The binder covers a stretch of beta sheet on a DUF2262 domain-containing protein from Bacteroidota, along with a neighbouring loop and part of the N-terminal helix. This surface mixes exposed aromatic rings with aspartates and a few basic side chains. The binder is an 89-residue helical minibinder that makes most of its contacts through helix 3.

Target sequence: MGIFDIFKKKPKFVDELFGELGYTKFKDSSKNFYDGQVNFQGNLIGINIDADENGPTNEQKEFFKKLNTDYNKIKENIILPFLKDELEDNIEDAGLNNFDNEFEFDGISIGRIENEKTKWSITYDSKPMRHYVSIDFEGMKPKYMTIDG

Starting binder, the first lead: GPKEAVLRSLARLDALVAAVSPEFRAAELLGAIQAIERELPRYVALYYKVSNPSPEFWDIFFRRRLKFIKYLEGLRSELAIKEEEERRQ

Every structure and binding effect described here is a computational prediction, with none measured.

## Mutant 1: G74Y

Compared with the starting design, G74Y computes as strongly negative for binding. G74 sits on helix 3, just grazing target F26 and K31, and with tyrosine there the binder cannot be placed reliably. Glycine probably lets the helix approach the target more closely than a ring would allow. The start remains the current lead.

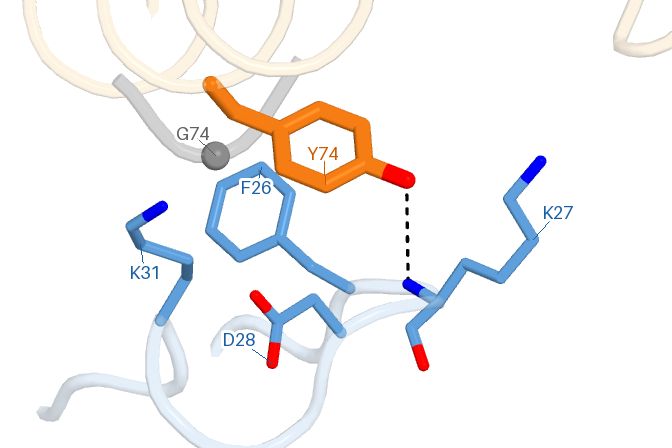
G74Y, with the old residue in gray, the new one in orange and target F26, K27, D28 and K31 in blue. Here and below, any dashes link polar atoms that lie close in one sampled model; the text follows the consensus of the predictions, so the two can differ.

## Mutant 2: E78W

For E78W, the predicted outcome is a large loss of affinity. One turn further along helix 3, E78 rests against target F26 and K27 and hydrogen-bonds to the K27 backbone. The mutant gives no trustworthy complex and is dropped. A bulky indole is presumably a poor substitute for a carboxylate that can accept backbone hydrogen bonds.

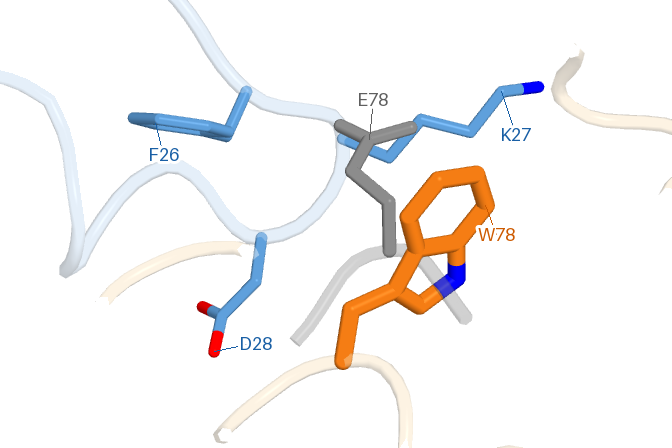
E78W beside target F26, K27 and D28.

## Mutant 3: S77K/I81V

With S77K/I81V, the complex is expected to form far less readily. On helix 3, S77 hydrogen-bonds to target D28 and touches target K31, while I81 lies against target K27 and D28. No dependable binding mode emerges for the mutant. Lysine may crowd or repel target K31, and valine has less reach, but the two effects cannot be separated. Neither mutation is kept.

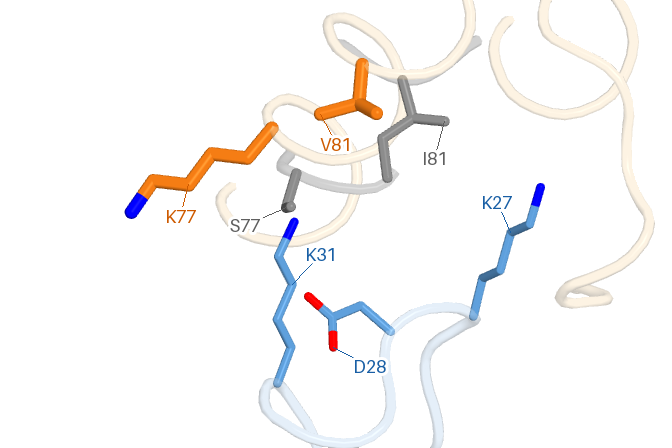
S77K/I81V with target K27, D28 and K31.

## Mutant 4: I60L/G74K

I60L/G74K is predicted to be strongly affinity-lowering. I60, early in helix 3, has no consistent partner in the current lead, and G74 only brushes target F26 and K31. The mutant's placement is too uncertain to read contacts from. Given G74Y, crowding at position 74 is the likelier cause, although I60L is not tested alone. The current lead stands.

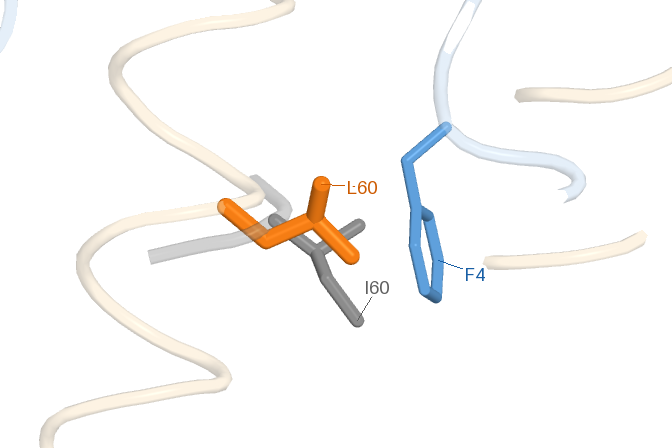
I60L near target F4, with the mutant laid onto the earlier design's pose.

## Mutant 5: K67F

Against the current lead, K67F computes as positive for binding. K67 on helix 3 lies against target F33 and forms a salt bridge with target D35, but it also sits near the positive charge of target K10. Phenylalanine keeps contact with both F33 and D35, and binder E78 gains a hydrogen bond to the target D28 backbone. Aromatic packing and relief from repulsion plausibly outweigh the lost salt bridge. K67F is carried forward.

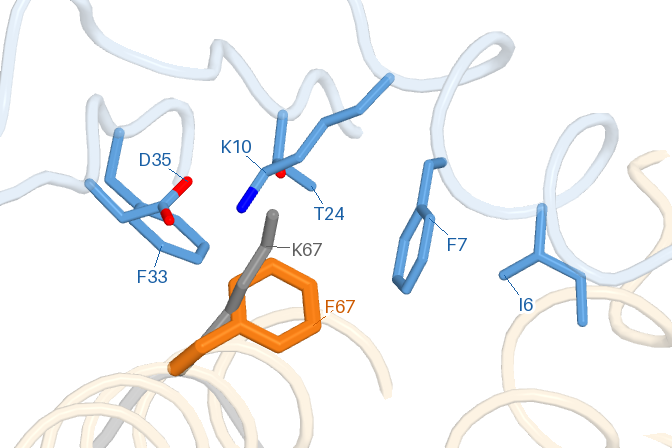
K67F among target I6, F7, K10, T24, F33 and D35.

## Mutant 6: V44K/F67I

The prediction for V44K/F67I is a large drop in affinity. V44 on helix 2 touches target Y132 and G149. Lysine extends this to target H131 and D148, hydrogen-bonding to the latter's backbone. Meanwhile, I67 keeps target D35 but loses F33, and hydrogen bonds from binder Y48 to target R130 and from binder R63 to target Q37 disappear. Losing the ring contact could be costly, though either mutation may be responsible. Both are discarded.

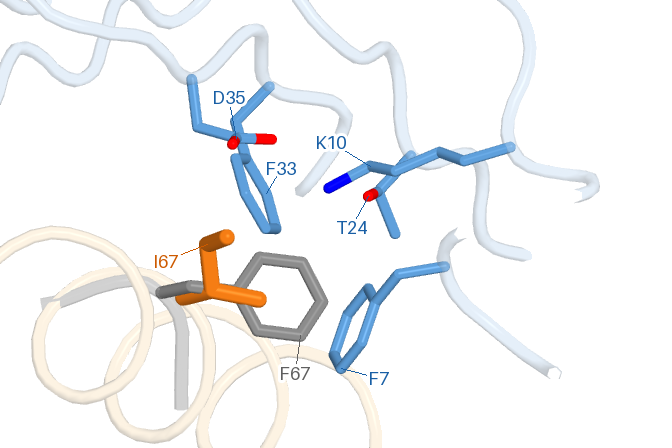
F67I with target F7, K10, T24, F33 and D35.

## Mutant 7: G74Y

When G74Y is made on the lead carrying F67, the modelled complex forms much less readily. The glycine's light contact with target F26 and K31 again gives way to an unreliable placement. Phenylalanine at 67 apparently does nothing to make room at 74, so glycine stays.

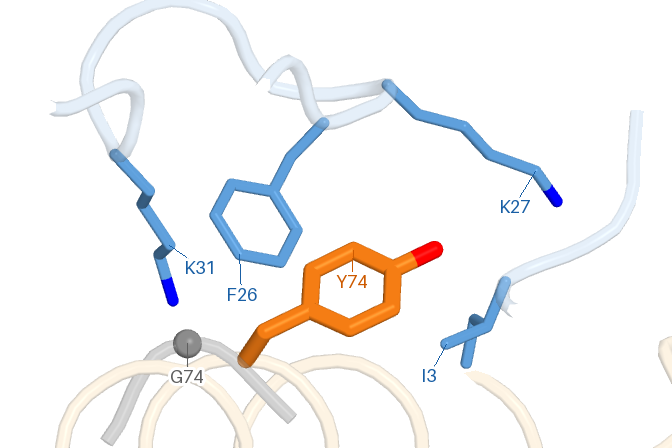
G74Y with target I3, F26, K27 and K31.

## Mutant 8: R64N

R64N comes out as affinity-preserving in the prediction. R64 on helix 3 sits near the like-charged target K10, whereas asparagine only skims target I6. Removing that repulsion brings no clear benefit, perhaps because flexible, solvated side chains can already avoid each other. The current lead keeps R64.

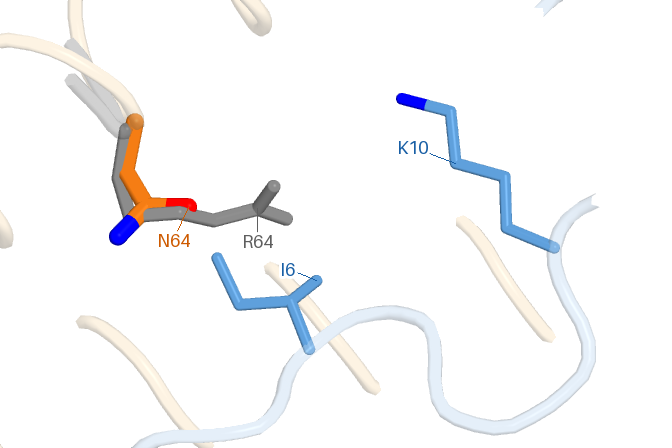
R64N near target I6 and K10.

## Mutant 9: D59A

Relative to the current lead, D59A has a positive computed effect on binding. D59 on helix 3 makes only glancing contact with target Q37 and L44. Alanine settles against L44, and its backbone hydrogen-bonds to Q37. Nearby, binder R63 trades its hydrogen bond to target Q37 for a salt bridge and a backbone hydrogen bond with target D35, while helix 2 loses some contact. A methyl group probably suits the leucine better than a carboxylate that needs water. D59A joins the lead.

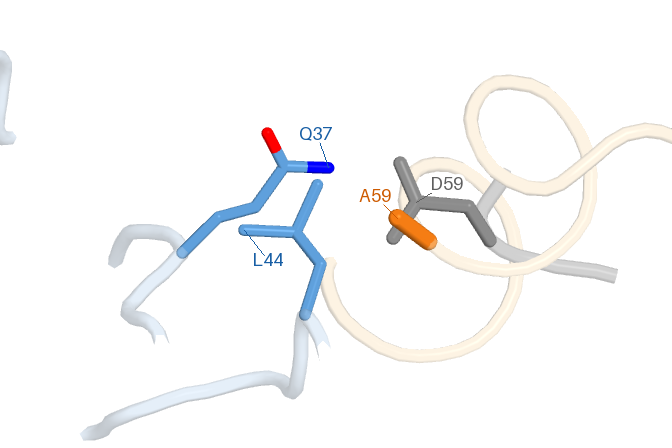
D59A beside target Q37 and L44.

## Mutant 10: K70L

For K70L, a loss of affinity is predicted. K70, midway along helix 3, lies across target F33 and N48 and forms a salt bridge with target D50. Leucine preserves the packing but cannot pair with the acid, which likely explains the loss. Binder L66 also loses its backbone hydrogen bond to target N48, and binder F67 slips off target D35. K70 is retained.

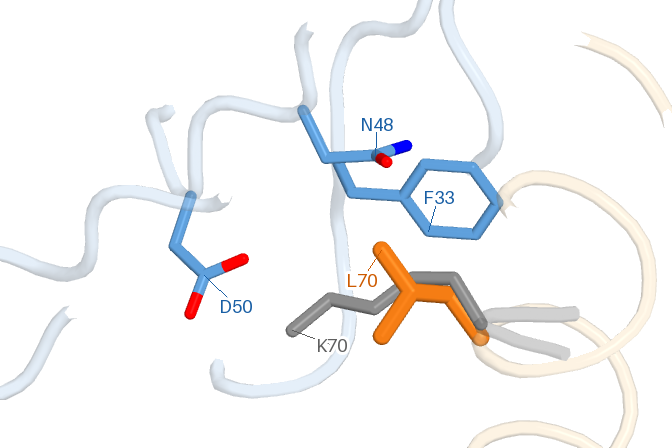
K70L with target F33, N48 and D50.

## Mutant 11: K70L/E73K

With K70L/E73K, the complex is predicted to form far less readily. L70 again lacks the salt bridge to target D50, while position 73 on the same helix only grazes target K31 before and after. The pair fares worse than K70L alone, suggesting that E73K adds a penalty, possibly by putting a positive charge near that target lysine. Neither is adopted.

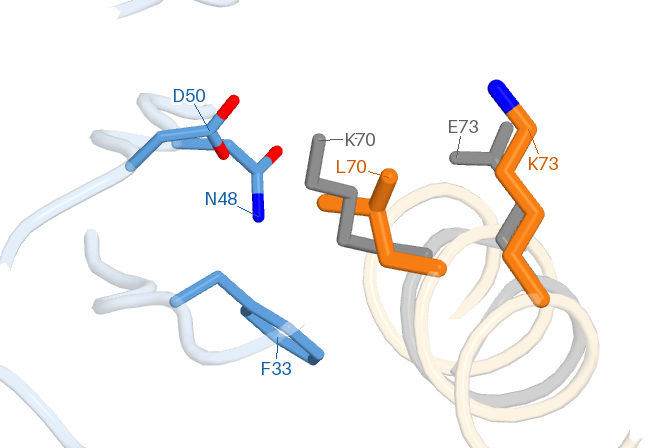
K70L/E73K with target F33, N48 and D50.

## Mutant 12: L75I

L75I is modelled as affinity-preserving. L75 on helix 3 only just reaches target F26. Isoleucine sits more firmly against the ring, and binder S77 picks up contact with target D28, but neither yields a clear gain. Either aliphatic side chain seems adequate, and L75 stays.

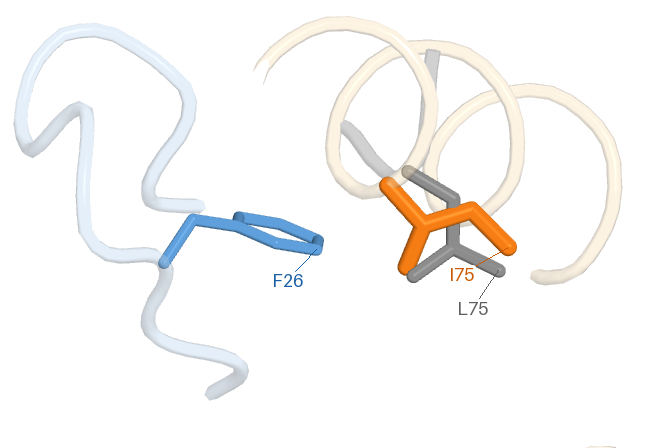
L75I beside target F26.

## Mutant 13: Y71L

Set against the current lead, Y71L computes as flat for binding. Y71 on helix 3 spans target T24 and F26, while leucine reaches only F26. Elsewhere, binder V20 meets target F7 and binder E78 hydrogen-bonds to the target D28 backbone. Hydrophobic contact with F26 may be all that position 71 needs to supply. The current lead is unchanged.

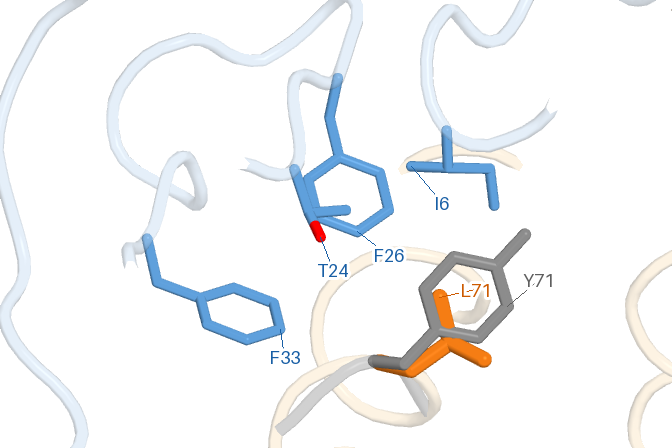
Y71L among target I6, T24, F26 and F33.

## Mutant 14: D14R/A59G

The expected result of D14R/A59G is a large loss of affinity. Position 14 on helix 1 has no stable target contact as either residue. G59 gives up alanine's packing against target L44 and its backbone hydrogen bond to target Q37. The binder also shifts, bringing its F68 onto target F7. Glycine may both remove useful packing and loosen the helix, but D14R could contribute too. Neither is kept.

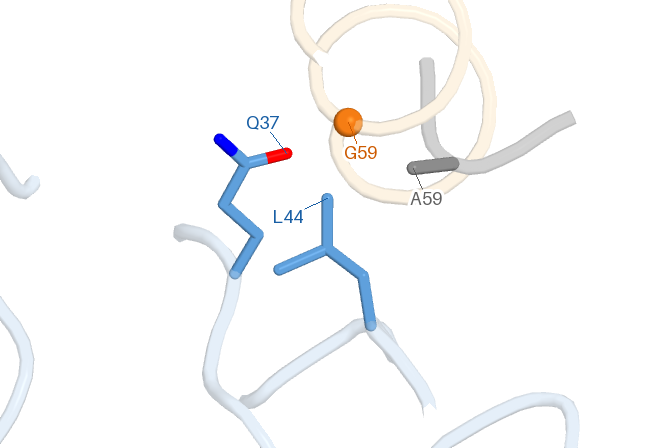
A59G beside target Q37 and L44.

## Mutant 15: E78D

After E78D, the modelled complex forms more readily. In the current lead, E78 contacts target F26 and K27 and hydrogen-bonds to the K27 backbone. Aspartate keeps all of this and also bonds to the target D28 backbone. Binder S77 gains contact with D28, and binder K82 is no longer close to target K27. The shorter acid may hold this loop more snugly, with less flexibility to give up. E78D is carried forward.

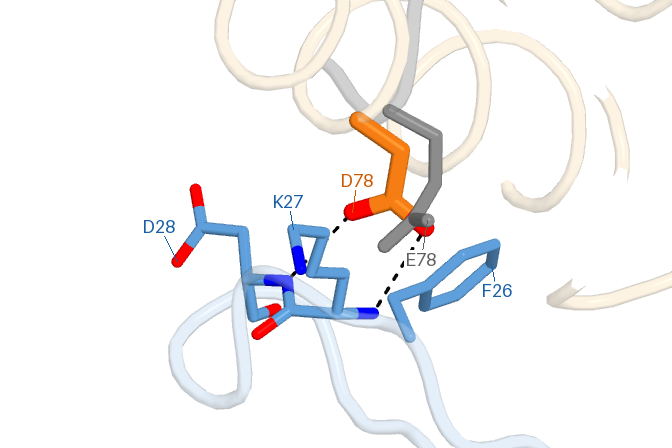
E78D with target F26, K27 and D28.

## Mutant 16: Y48R/F62A

Y48R/F62A is predicted to be affinity-enhancing. On helix 2, arginine replaces tyrosine's hydrogen bond to target D125 with a salt bridge and still lies against target R130 and Y132. On helix 3, F62 contacts target F105, D106, D125 and Y132, whereas alanine scarcely reaches D106. Binder W58 leaves target E104 and gains I45 and D106, while binder F61 loses target Y132. Trading two rings for a cation and a small residue may suit this acidic patch, but neither mutation can be credited alone. Both enter the lead.

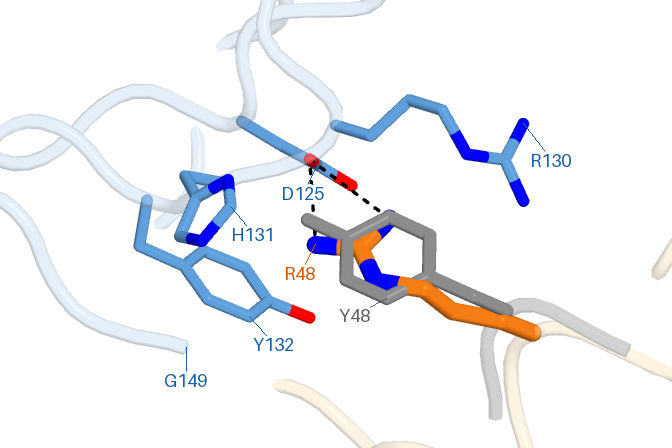
Y48R with target D125, R130, H131, Y132 and G149.

## Mutant 17: F57Y

Compared with the current lead, F57Y leaves computed binding about level. Neither ring at this helix 3 position makes lasting contact with the target, so the added hydroxyl has no evident partner there. Binder W58 loses contact with target I45 at no apparent cost. F57 stays.

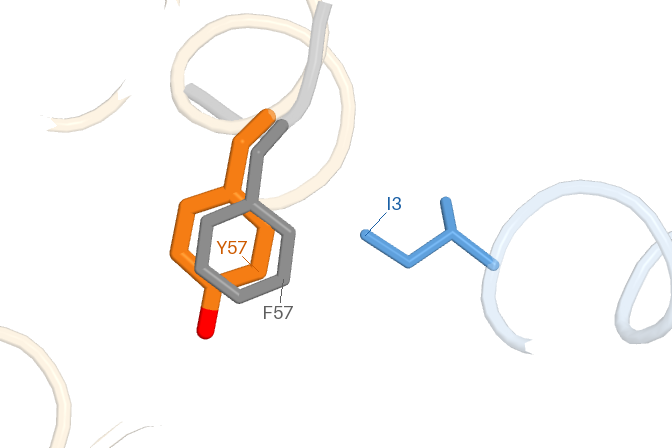
F57Y with target I3.

## Mutant 18: L10M/R48P

For L10M/R48P, the prediction is essentially no change in affinity. On helix 1, methionine touches target I3 just as leucine does. Proline at 48 loses the salt bridge to target D125 and the packing against target R130 and Y132. The contacts do not explain why this is tolerated, and it cautions against crediting that salt bridge for the gain from Y48R/F62A. The current lead is kept.

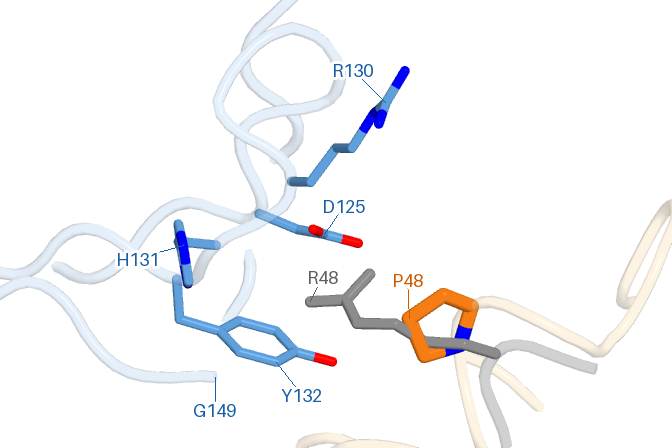
R48P with target D125, R130, H131, Y132 and G149.

## What this target wants

The best design carries Y48R/D59A/F62A/K67F/E78D. It is predicted to bind far better than the start, and its interface is modelled with confidence.

Final binder: GPKEAVLRSLARLDALVAAVSPEFRAAELLGAIQAIERELPRYVALYRKVSNPSPEFWAIFARRRLFFIKYLEGLRSDLAIKEEEERRQ

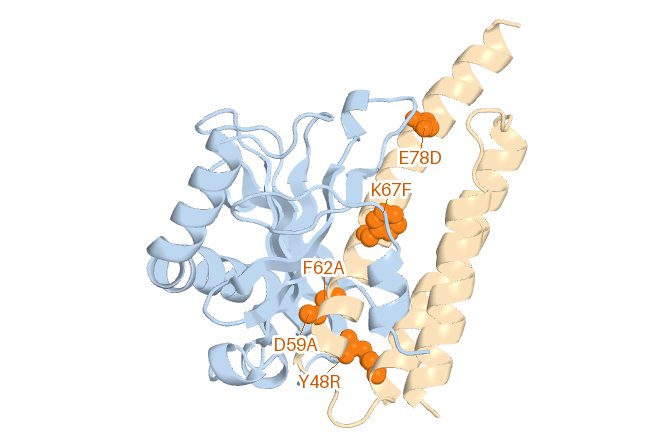
The whole final complex, with the target in pale blue, the binder in pale orange and side chains that differ from the start as orange spheres.

The predictions favor an interface carried by helix 3, with each side chain matched to its own patch. That means a small nonpolar residue at 59 against target L44, an aromatic ring at 67 against target F33, and a lysine at 70 that reaches target D50. At 78 they favor a short acid that accepts backbone hydrogen bonds from target K27 and D28. Near target D106 and D125, binder R48 and A62 are favored as a pair, although the arginine's contacts appear dispensable.

Binder W58 and L66 add packing against the sheet, and R63 and R65 pair with target D35 and D106, respectively, but none of these is tested by mutation. There is more freedom at binder positions 57, 64, 71 and 75, where the substitutions tried leave predicted affinity about the same.

The clearest things to avoid are a large side chain in place of G74, tryptophan at 78, and loss of the positive charge at 70, especially with a lysine added at 73. S77K/I81V, V44K/F67I and D14R/A59G are also disfavored, though only as pairs. Where helix 3 passes the target loop from F26 to D28, the predictions favor keeping positions 74, 77 and 78 compact, with polar groups placed to hydrogen-bond to the loop.